The target is the HTH-type transcriptional regulator Xre from Bacillaceae: MSILAKRMRHIREIKGHSQTKVAHALGISNVQLSRYESSERKPDPDFIKNIADFYEVSTDYLLGIIDTYTHQHSDEIDKVLNDPELGLWFKDIKDSAPERQEELRQFWEFIKMKEKNRKPEDKQK

The starting design is a 65-residue minibinder: SKEERRLIRKINRVERKILRLYRRRLRLKAEGTPEAKREIISVTADLTINVIEYWALERQLAAAQ

Structure prediction before any mutation:
Amino acid sequence: MSILAKRMRHIREIKGHSQTKVAHALGISNVQLSRYESSERKPDPDFIKNIADFYEVSTDYLLGIIDTYTHQHSDEIDKVLNDPELGLWFKDIKDSAPERQEELRQFWEFIKMKEKNRKPEDKQK
Amino acid sequence: SKEERRLIRKINRVERKILRLYRRRLRLKAEGTPEAKREIISVTADLTINVIEYWALERQLAAAQ
């Protein structure tokens, strides 16, 4: 089975769509979509671009050139992680061991709960 | 697989939450009131929690692929 067929099925299932819904959205029959996802038929290059646009992933992901699923928001997330004020903070955390990251998450959860539980009269002081 | 689909759904939710919190933080910074400055602390904590969760989910997805 081709990488393209595997990734088409994979991303459809990730997004929680049926073959019927996707085939309708792409303007093809259920049978055509099933054949693309099983490698029984290969979509032409122009239709591969349509598939990538519909799923909001790169053609590089669909064709196996990159290994990671490109999420709809990945470019926007990169902007957050590289924010001039916060970026070094996030980088320091990411470079730490996963166990230390979880410790920091628990610490920040505690701080969040304390701030949300603060009474109005406390905030004025 | 079902596991990969579950993880991607979680990642998409966390990404939306991160973006919502970041935009809120930007608005609070622009507002600049004492109340906004206090809320920035809570929003930054929530943002950090979700960024750590985002990385944990990405590690789980990579392992499931």
């Amino acid at each position: 089975m081709s990488i393209l067929a595997k990734r088409m099925r994979h991303i459809r299932e990730i997004k929680g769509h049926s073959q019927t819904k996707v085939a309708h959205a792409l303007g093809i029959s259920n049978v055509q979509l099933s054949r693309y996802e099983s490698s029984e038929r290969k979509p032409d290059p122009d239709f591969i671009k349509n598939i990538a646009d519909f799923y909001e992933v790169s053609t590089d992901y669909l064709l196996g050139i990159i290994d990671t699923y490109t999420h709809q928001h990945s470019d926007e997330i990169d902007k957050v992680l590289n924010d001039p004020e916060l970026g070094l903070w996030f980088k320091d955390i990411k470079d730490s061991a996963p166990e230390r990251q979880e410790e920091l998450r628990q610490f920040w959860e505690f701080i969040k709960m304390k701030e949300k539980n603060r009474k109005p009269e406390d905030k004025q002081k | 697989s079902k596991e990969e689909r579950r993880l991607i759904r979680k990642i998409n939710r966390v990404e939306r939450k991160i973006l919502r919190l970041y935009r809120r933080r930007l608005r609070l910074k622009a507002e600049g009131t004492p109340e906004a400055k206090r809320e920035i602390i809570s929003v930054t904590a929530d943002l950090t929690i979700n960024v750590i969760e985002y990385w944990a989910l990405e590690r789980q997805l990579a392992a499931a692929q």

The site is mostly helical. The binder's first helix runs past the target's Tyr69, His71, Ile77 and Val80 and meets its acidic Glu76, Asp83 and Glu85. The second helix lies against the target's Leu81, Trp89, Phe90 and Ile93, and its stretch from Gln101 to Lys112.

All structures here are computed, and each substitution's effect is deduced from a model's assessment of the interface, not measured. Every step starts from the best design so far, and only improvements are carried forward.

## Step 1: Asp46

What happens when we change the binder's aspartate 46 to glutamate?

Prediction: The modelled interface is about as good as before. Asp46, in the second helix, forms a salt bridge with the target's Lys112. The longer glutamate keeps that bridge and adds a hydrogen bond to the target's Trp108, but contacts lost elsewhere may offset the gain.

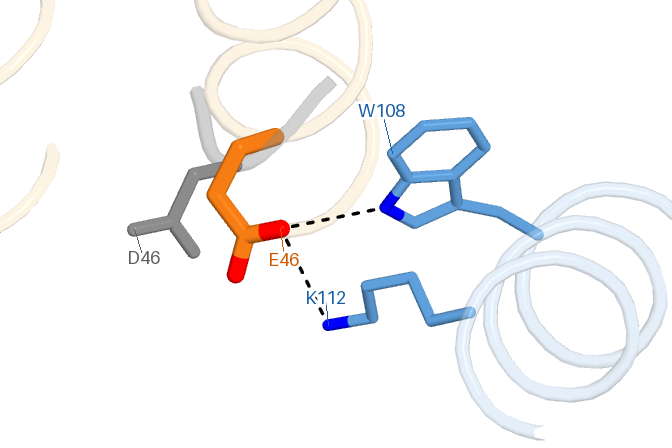
Aspartate 46 (gray) to glutamate (orange), with the target's Trp108 and Lys112 in blue. In every panel, a dashed line is a polar contact in that particular model; a bond that most other predictions lack is treated as absent in the text.

## Step 2: Asn12

Does changing asparagine 12 to methionine, in the first helix, make a difference?

Prediction: The design performs much the same in silico. Asparagine only grazes the target's His71, and methionine finds no lasting partner for its hydrophobic side chain.

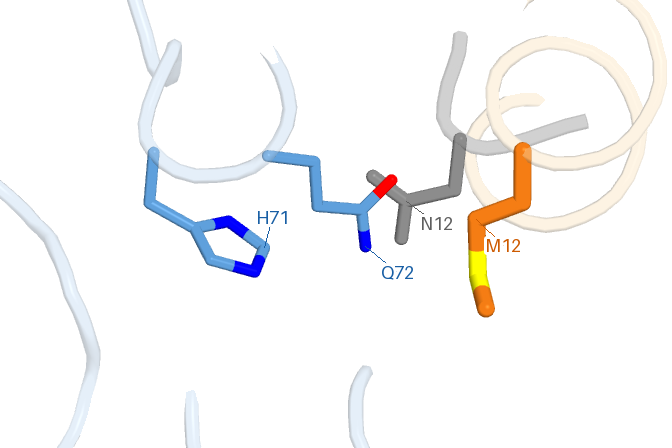
Asparagine 12 to methionine, with the target's His71 and Gln72.

## Step 3: Ile52

What follows from changing isoleucine 52 to glutamate in the second helix?

Prediction: The design is predicted to bind worse. Isoleucine nestles among the target's Ile93, Gln101, Leu104 and Arg105, while glutamate keeps only Ile93 and Gln101. It forms no salt bridge with the arginine, so its charge probably pays for leaving water with little in return.

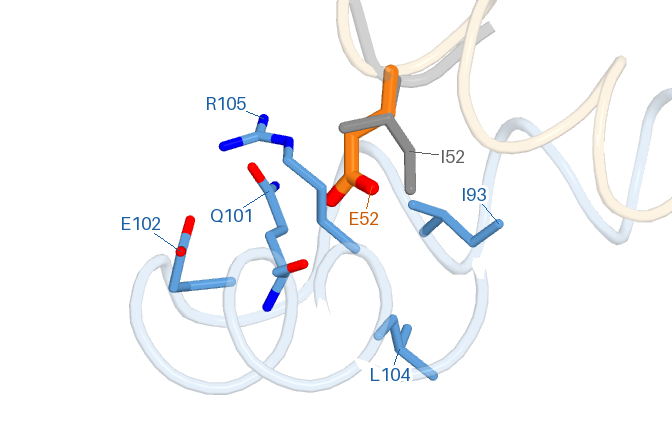
Isoleucine 52 to glutamate, among the target's Ile93, Gln101, Leu104 and Arg105.

## Step 4: Trp55

One turn further along, how does tryptophan 55 to phenylalanine fare?

Prediction: The modelled interface improves, and Phe55 is carried forward. Both rings lie against the target's Ile93 and Lys94, but phenylalanine trades contact with the target's Phe90 for its Leu81. The smaller ring may simply fit this largely hydrophobic patch more comfortably.

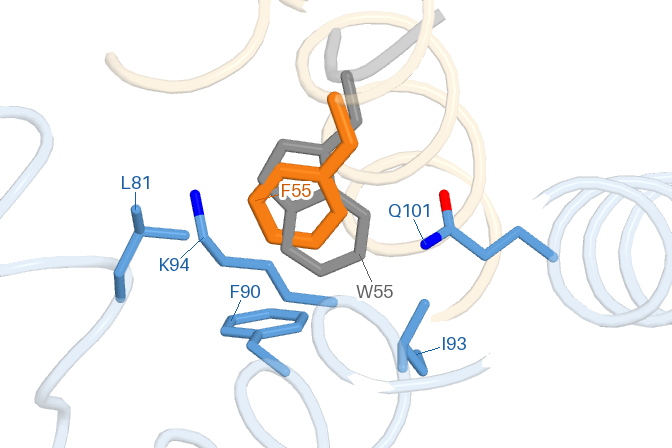
Tryptophan 55 to phenylalanine, with the target's Leu81, Phe90, Ile93 and Lys94.

## Step 5: Leu61

What about leucine 61 to phenylalanine, near the end of the second helix?

Prediction: Expected binding stays level with the best design so far. Leucine only brushes the target's Tyr69, and the new ring settles against nothing on the target.

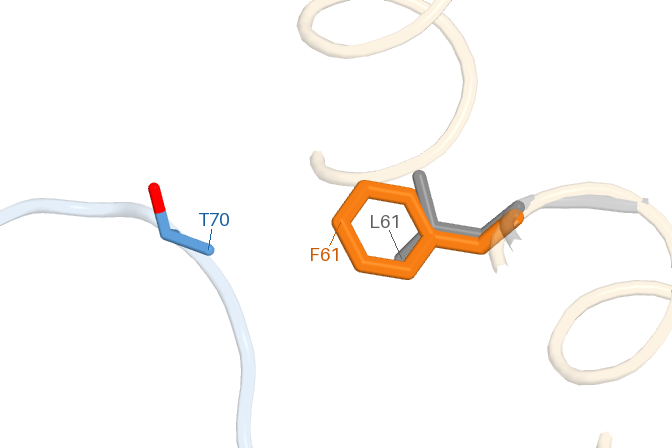
Leucine 61 to phenylalanine near the target's Thr70, with the old binder overlaid on the new pose.

## Step 6: Leu21

What should we expect from trimming leucine 21 to alanine?

Prediction: The modelled interface is essentially unchanged. Neither side chain at this first-helix position keeps in touch with the target, so there is apparently little to lose.

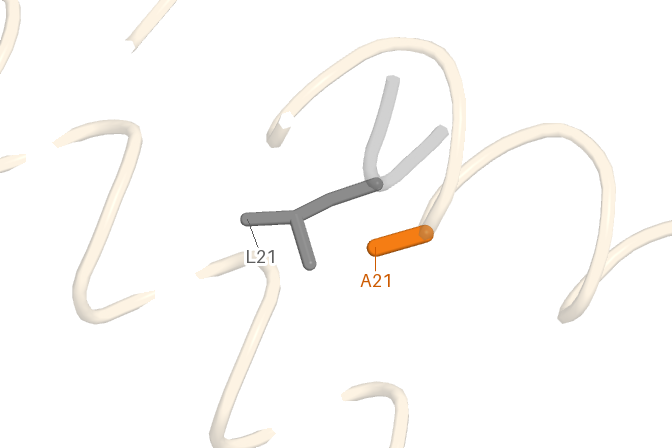
Leucine 21 to alanine, with no target residue near enough to draw.

## Step 7: Phe55

How does the design respond when we change phenylalanine 55 to serine?

Prediction: It becomes a far poorer predicted binder. The ring's packing against the target's Leu81, Ile93 and Lys94 disappears. Serine hydrogen-bonds to the target's Gln101, and the binder's Glu58 gains a salt bridge with the target's Lys94, yet these polar contacts seem a poor exchange for burying a broad hydrophobic surface. Phe55 stays.

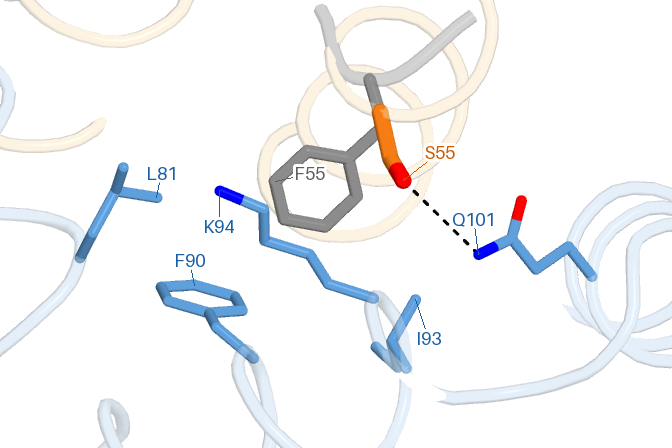
Phenylalanine 55 to serine, with the target's Leu81, Ile93, Lys94 and Gln101.

## Step 8: Arg25

In the first helix, what does arginine 25 to tryptophan do?

Prediction: By the model, the design is about as likely to bind. Arginine pairs with the target's Glu85 and rests on its Leu86, while tryptophan touches both without the salt bridge. The binder's Arg23 also loses its bridge to the target's Glu76, but new packing may compensate.

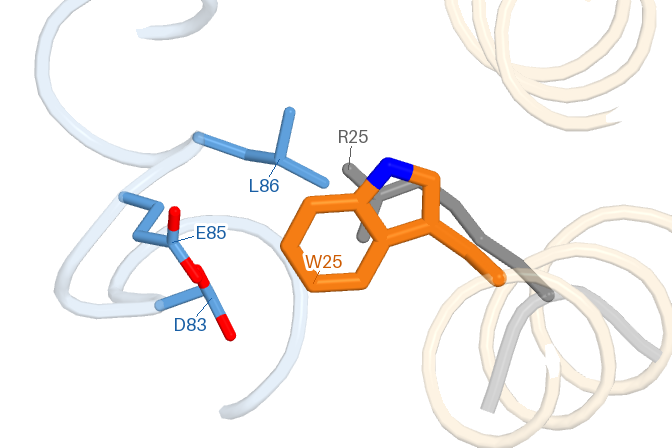
Arginine 25 to tryptophan, beside the target's Asp83, Glu85 and Leu86.

## Step 9: Ile49

Back in the second helix, what comes of changing isoleucine 49 to asparagine?

Prediction: The variant underperforms in silico. In the best design so far, isoleucine lies against the target's Trp108, Glu109 and Lys112, whereas asparagine touches the target's Arg105 and Trp108. A polar amide is probably a poorer match for an indole ring and the carbon stems of neighbouring charged residues.

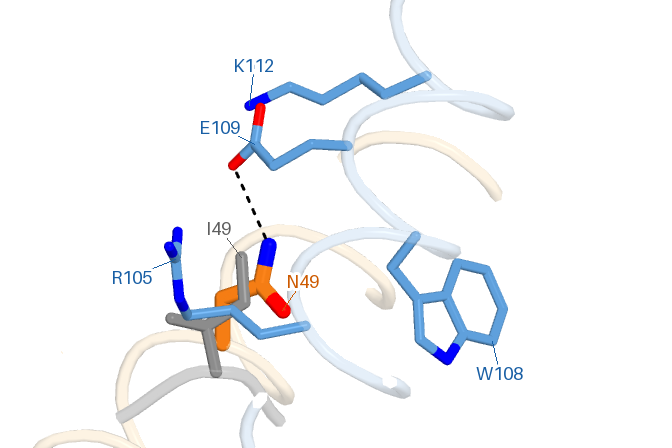
Isoleucine 49 to asparagine, with the target's Arg105, Trp108, Glu109 and Lys112.

## Step 10: Tyr54

Where does tyrosine 54 to leucine leave the design?

Prediction: Modelled binding hardly moves. Tyrosine reaches from the second helix to the target's Ile77, while leucine only skims that residue and nearby His73. The binder's Glu58 gains a hydrogen bond to that histidine, which may help cover the loss.

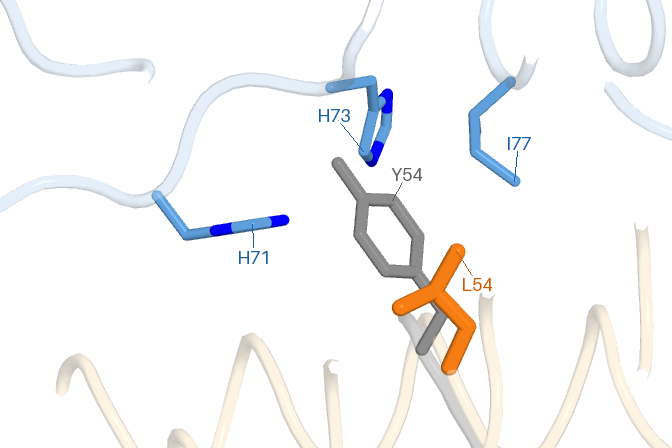
Tyrosine 54 to leucine, with the target's His71, His73 and Ile77.

## Step 11: Tyr54 again

And if we change tyrosine 54 to glutamate?

Prediction: The modelled interface again holds steady. Glutamate gives up the target's Ile77 for a hydrogen bond to its His73, so this position appears to accept quite different chemistry. The binder's Phe55 also loses touch with the target's Leu81, suggesting that this contact alone does not explain the value of Phe55.

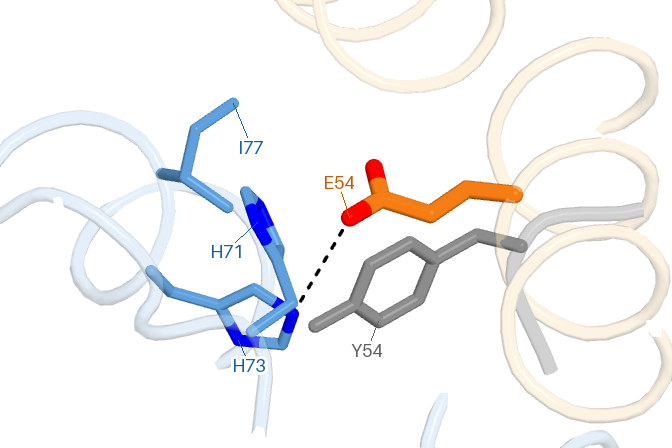
Tyrosine 54 to glutamate, with the target's His71, His73 and Ile77.

## Step 12: Ile49 again

What is the effect of isoleucine 49 to proline?

Prediction: The modelled interface deteriorates. Proline still meets the target's Trp108 and Glu109 but not its Lys112, and the binder's Leu47 and Val51 lose the target's Phe90 and Leu81, respectively. Proline lacks the backbone hydrogen that a helix uses for bonding, so local distortion is a plausible cause.

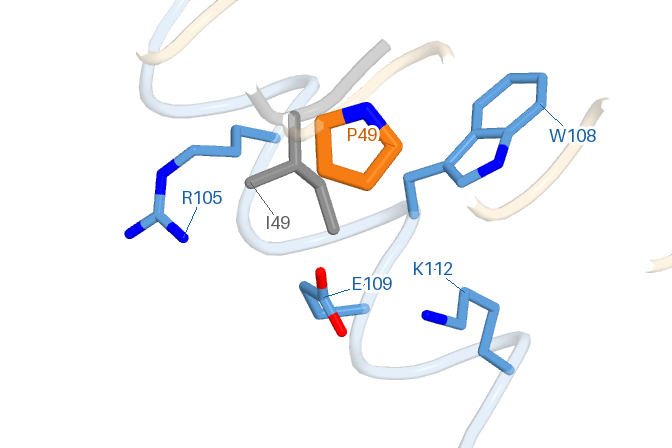
Isoleucine 49 to proline, with the target's Trp108, Glu109 and Lys112.

## Step 13: Val51

Valine 51 to isoleucine adds one carbon in the second helix, but with what result?

Prediction: The design is predicted to bind about equally well. Both side chains sit against the target's Leu81 and Phe90, and the extra carbon reaches no new partner.

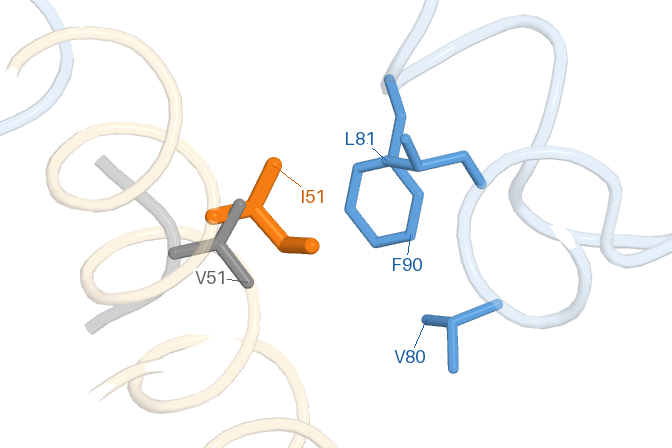
Valine 51 to isoleucine, with the target's Val80, Leu81 and Phe90.

## Step 14: Ile52 again

Next door, what happens when we shorten isoleucine 52 to valine?

Prediction: The design is less likely to bind, by the model. Valine keeps the target's Ile93, Gln101 and Arg105 but falls short of its Leu104. Glutamate loses that same contact in step 3, which suggests that the position needs both hydrophobic character and enough reach.

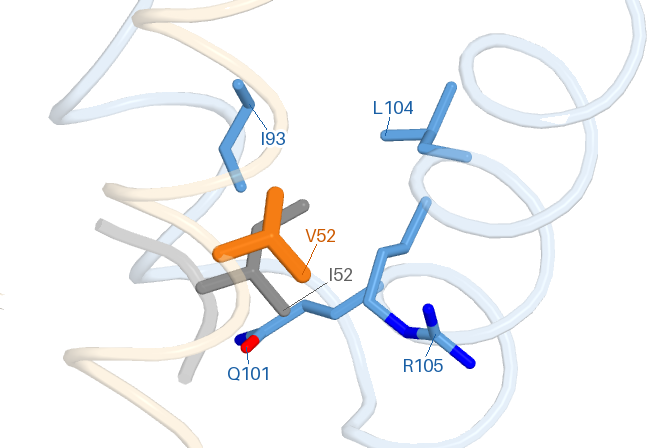
Isoleucine 52 to valine, among the target's Ile93, Gln101, Leu104 and Arg105.

## Step 15: Asn12 again

How does asparagine 12 to aspartate compare with the best design so far?

Prediction: The two are roughly tied in silico. Asparagine here lightly touches the target's Ile14 and Tyr69, and aspartate just reaches its His71. The position seems too peripheral for the added charge to matter.

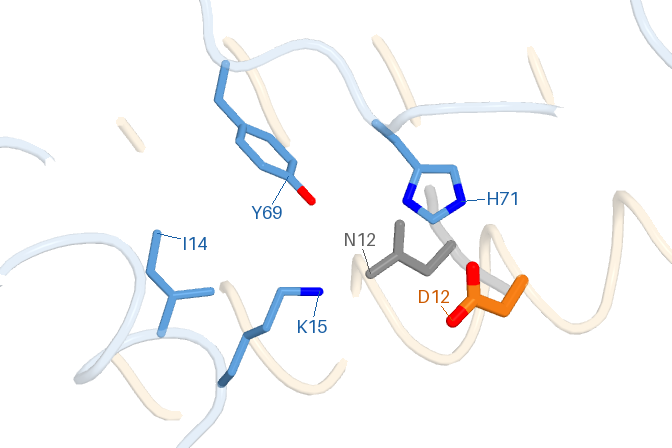
Asparagine 12 to aspartate, with the target's Ile14, Tyr69 and His71.

## Step 16: Thr48

What do we get by changing threonine 48 to phenylalanine in the second helix?

Prediction: This variant outperforms the best design so far in silico, and Phe48 is carried forward. Threonine touches the target's Trp89 and Trp108. Phenylalanine keeps both and extends to the target's Leu86, Phe90 and Ile93, probably filling a hydrophobic, aromatic hollow that the small polar side chain leaves partly empty.

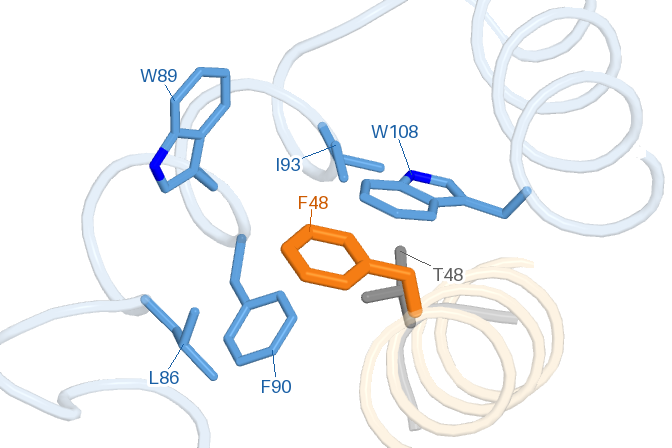
Threonine 48 to phenylalanine, with the target's Leu86, Trp89, Phe90, Ile93 and Trp108.

## Step 17: Leu19

Returning to the first helix, how does leucine 19 to methionine turn out?

Prediction: It gives a comparable predicted binder. Methionine keeps leucine's contacts with the target's Glu76 and Ile77 and adds its Val80. Meanwhile the binder's Glu15 slips off the target's Ile77, so the packing may merely be redistributed.

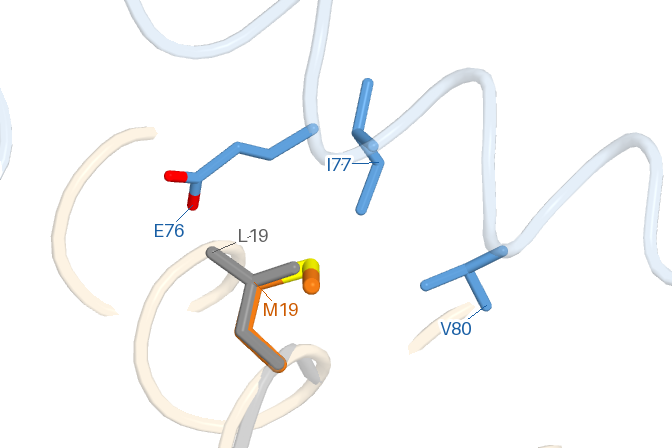
Leucine 19 to methionine beside the target's Glu76, Ile77 and Val80, with the old binder overlaid on the new pose.

## Step 18: Arg5

Near the start of that helix, what does arginine 5 to lysine bring?

Prediction: Computed binding is about the same. Arginine touches the target's Glu13 and Ile14 and hydrogen-bonds to the backbone of that glutamate, while lysine keeps only Ile14. The contacts of the binder's Arg5 come and go across earlier steps, consistent with a loosely held edge.

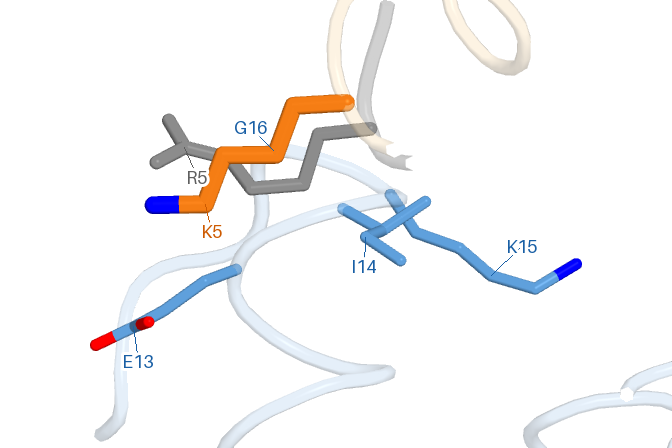
Arginine 5 to lysine, with the target's Glu13 and Ile14.

## Step 19: Ile8

One turn along, what results from isoleucine 8 to proline?

Prediction: The modelled interface neither improves nor deteriorates appreciably. Proline keeps contact with the target's Tyr69 but loses its Ile14, and the binder's Ile11 and Glu15 lose contacts with the target's His71. Proline may be easier to accommodate here than at position 49 because it lies away from the main hydrophobic patch.

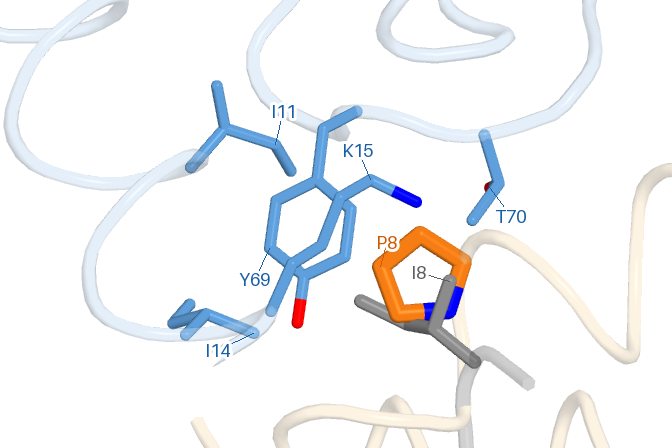
Isoleucine 8 to proline, with the target's Ile14 and Tyr69.

## What the target wants

The best design overall carries tryptophan 55 to phenylalanine and threonine 48 to phenylalanine, and is predicted to bind far better than the start, with a confidently modelled interface.

Its sequence is: SKEERRLIRKINRVERKILRLYRRRLRLKAEGTPEAKREIISVTADLFINVIEYFALERQLAAAQ

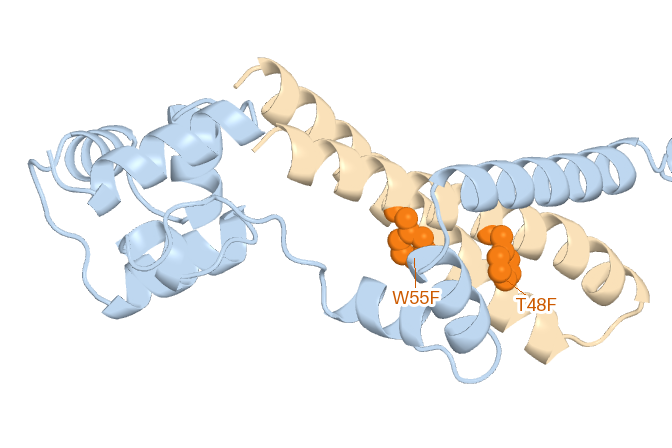
The final complex, with the target in pale blue, the binder in pale orange and the binder's Phe48 and Phe55 side chains as orange spheres.

The predictions favor a hydrophobic face on the binder's second helix, carried by positions 48, 49, 52 and 55. Phenylalanine suits position 48, among the target's Leu86, Trp89, Phe90, Ile93 and Trp108. It also suits position 55, beside the target's Ile93 and Lys94, where tryptophan does less well and serine far worse. Isoleucine is the best residue tried at 49, against the target's Trp108, and at 52, where it reaches the target's Leu104.

Around this core, the final model pairs the binder's Arg23 with the target's Glu76, its Arg25 and Lys29 with the target's Glu85, and its Asp46 with the target's Lys112, although no step shows any of these salt bridges to be essential. The substitutions tried in the first helix and at binder positions 46, 51, 54 and 61 make little predicted difference. The predictions therefore favor well-fitted nonpolar side chains in the core, and argue against a polar residue or proline at 49, an acidic or shorter one at 52, and a small polar one at 55.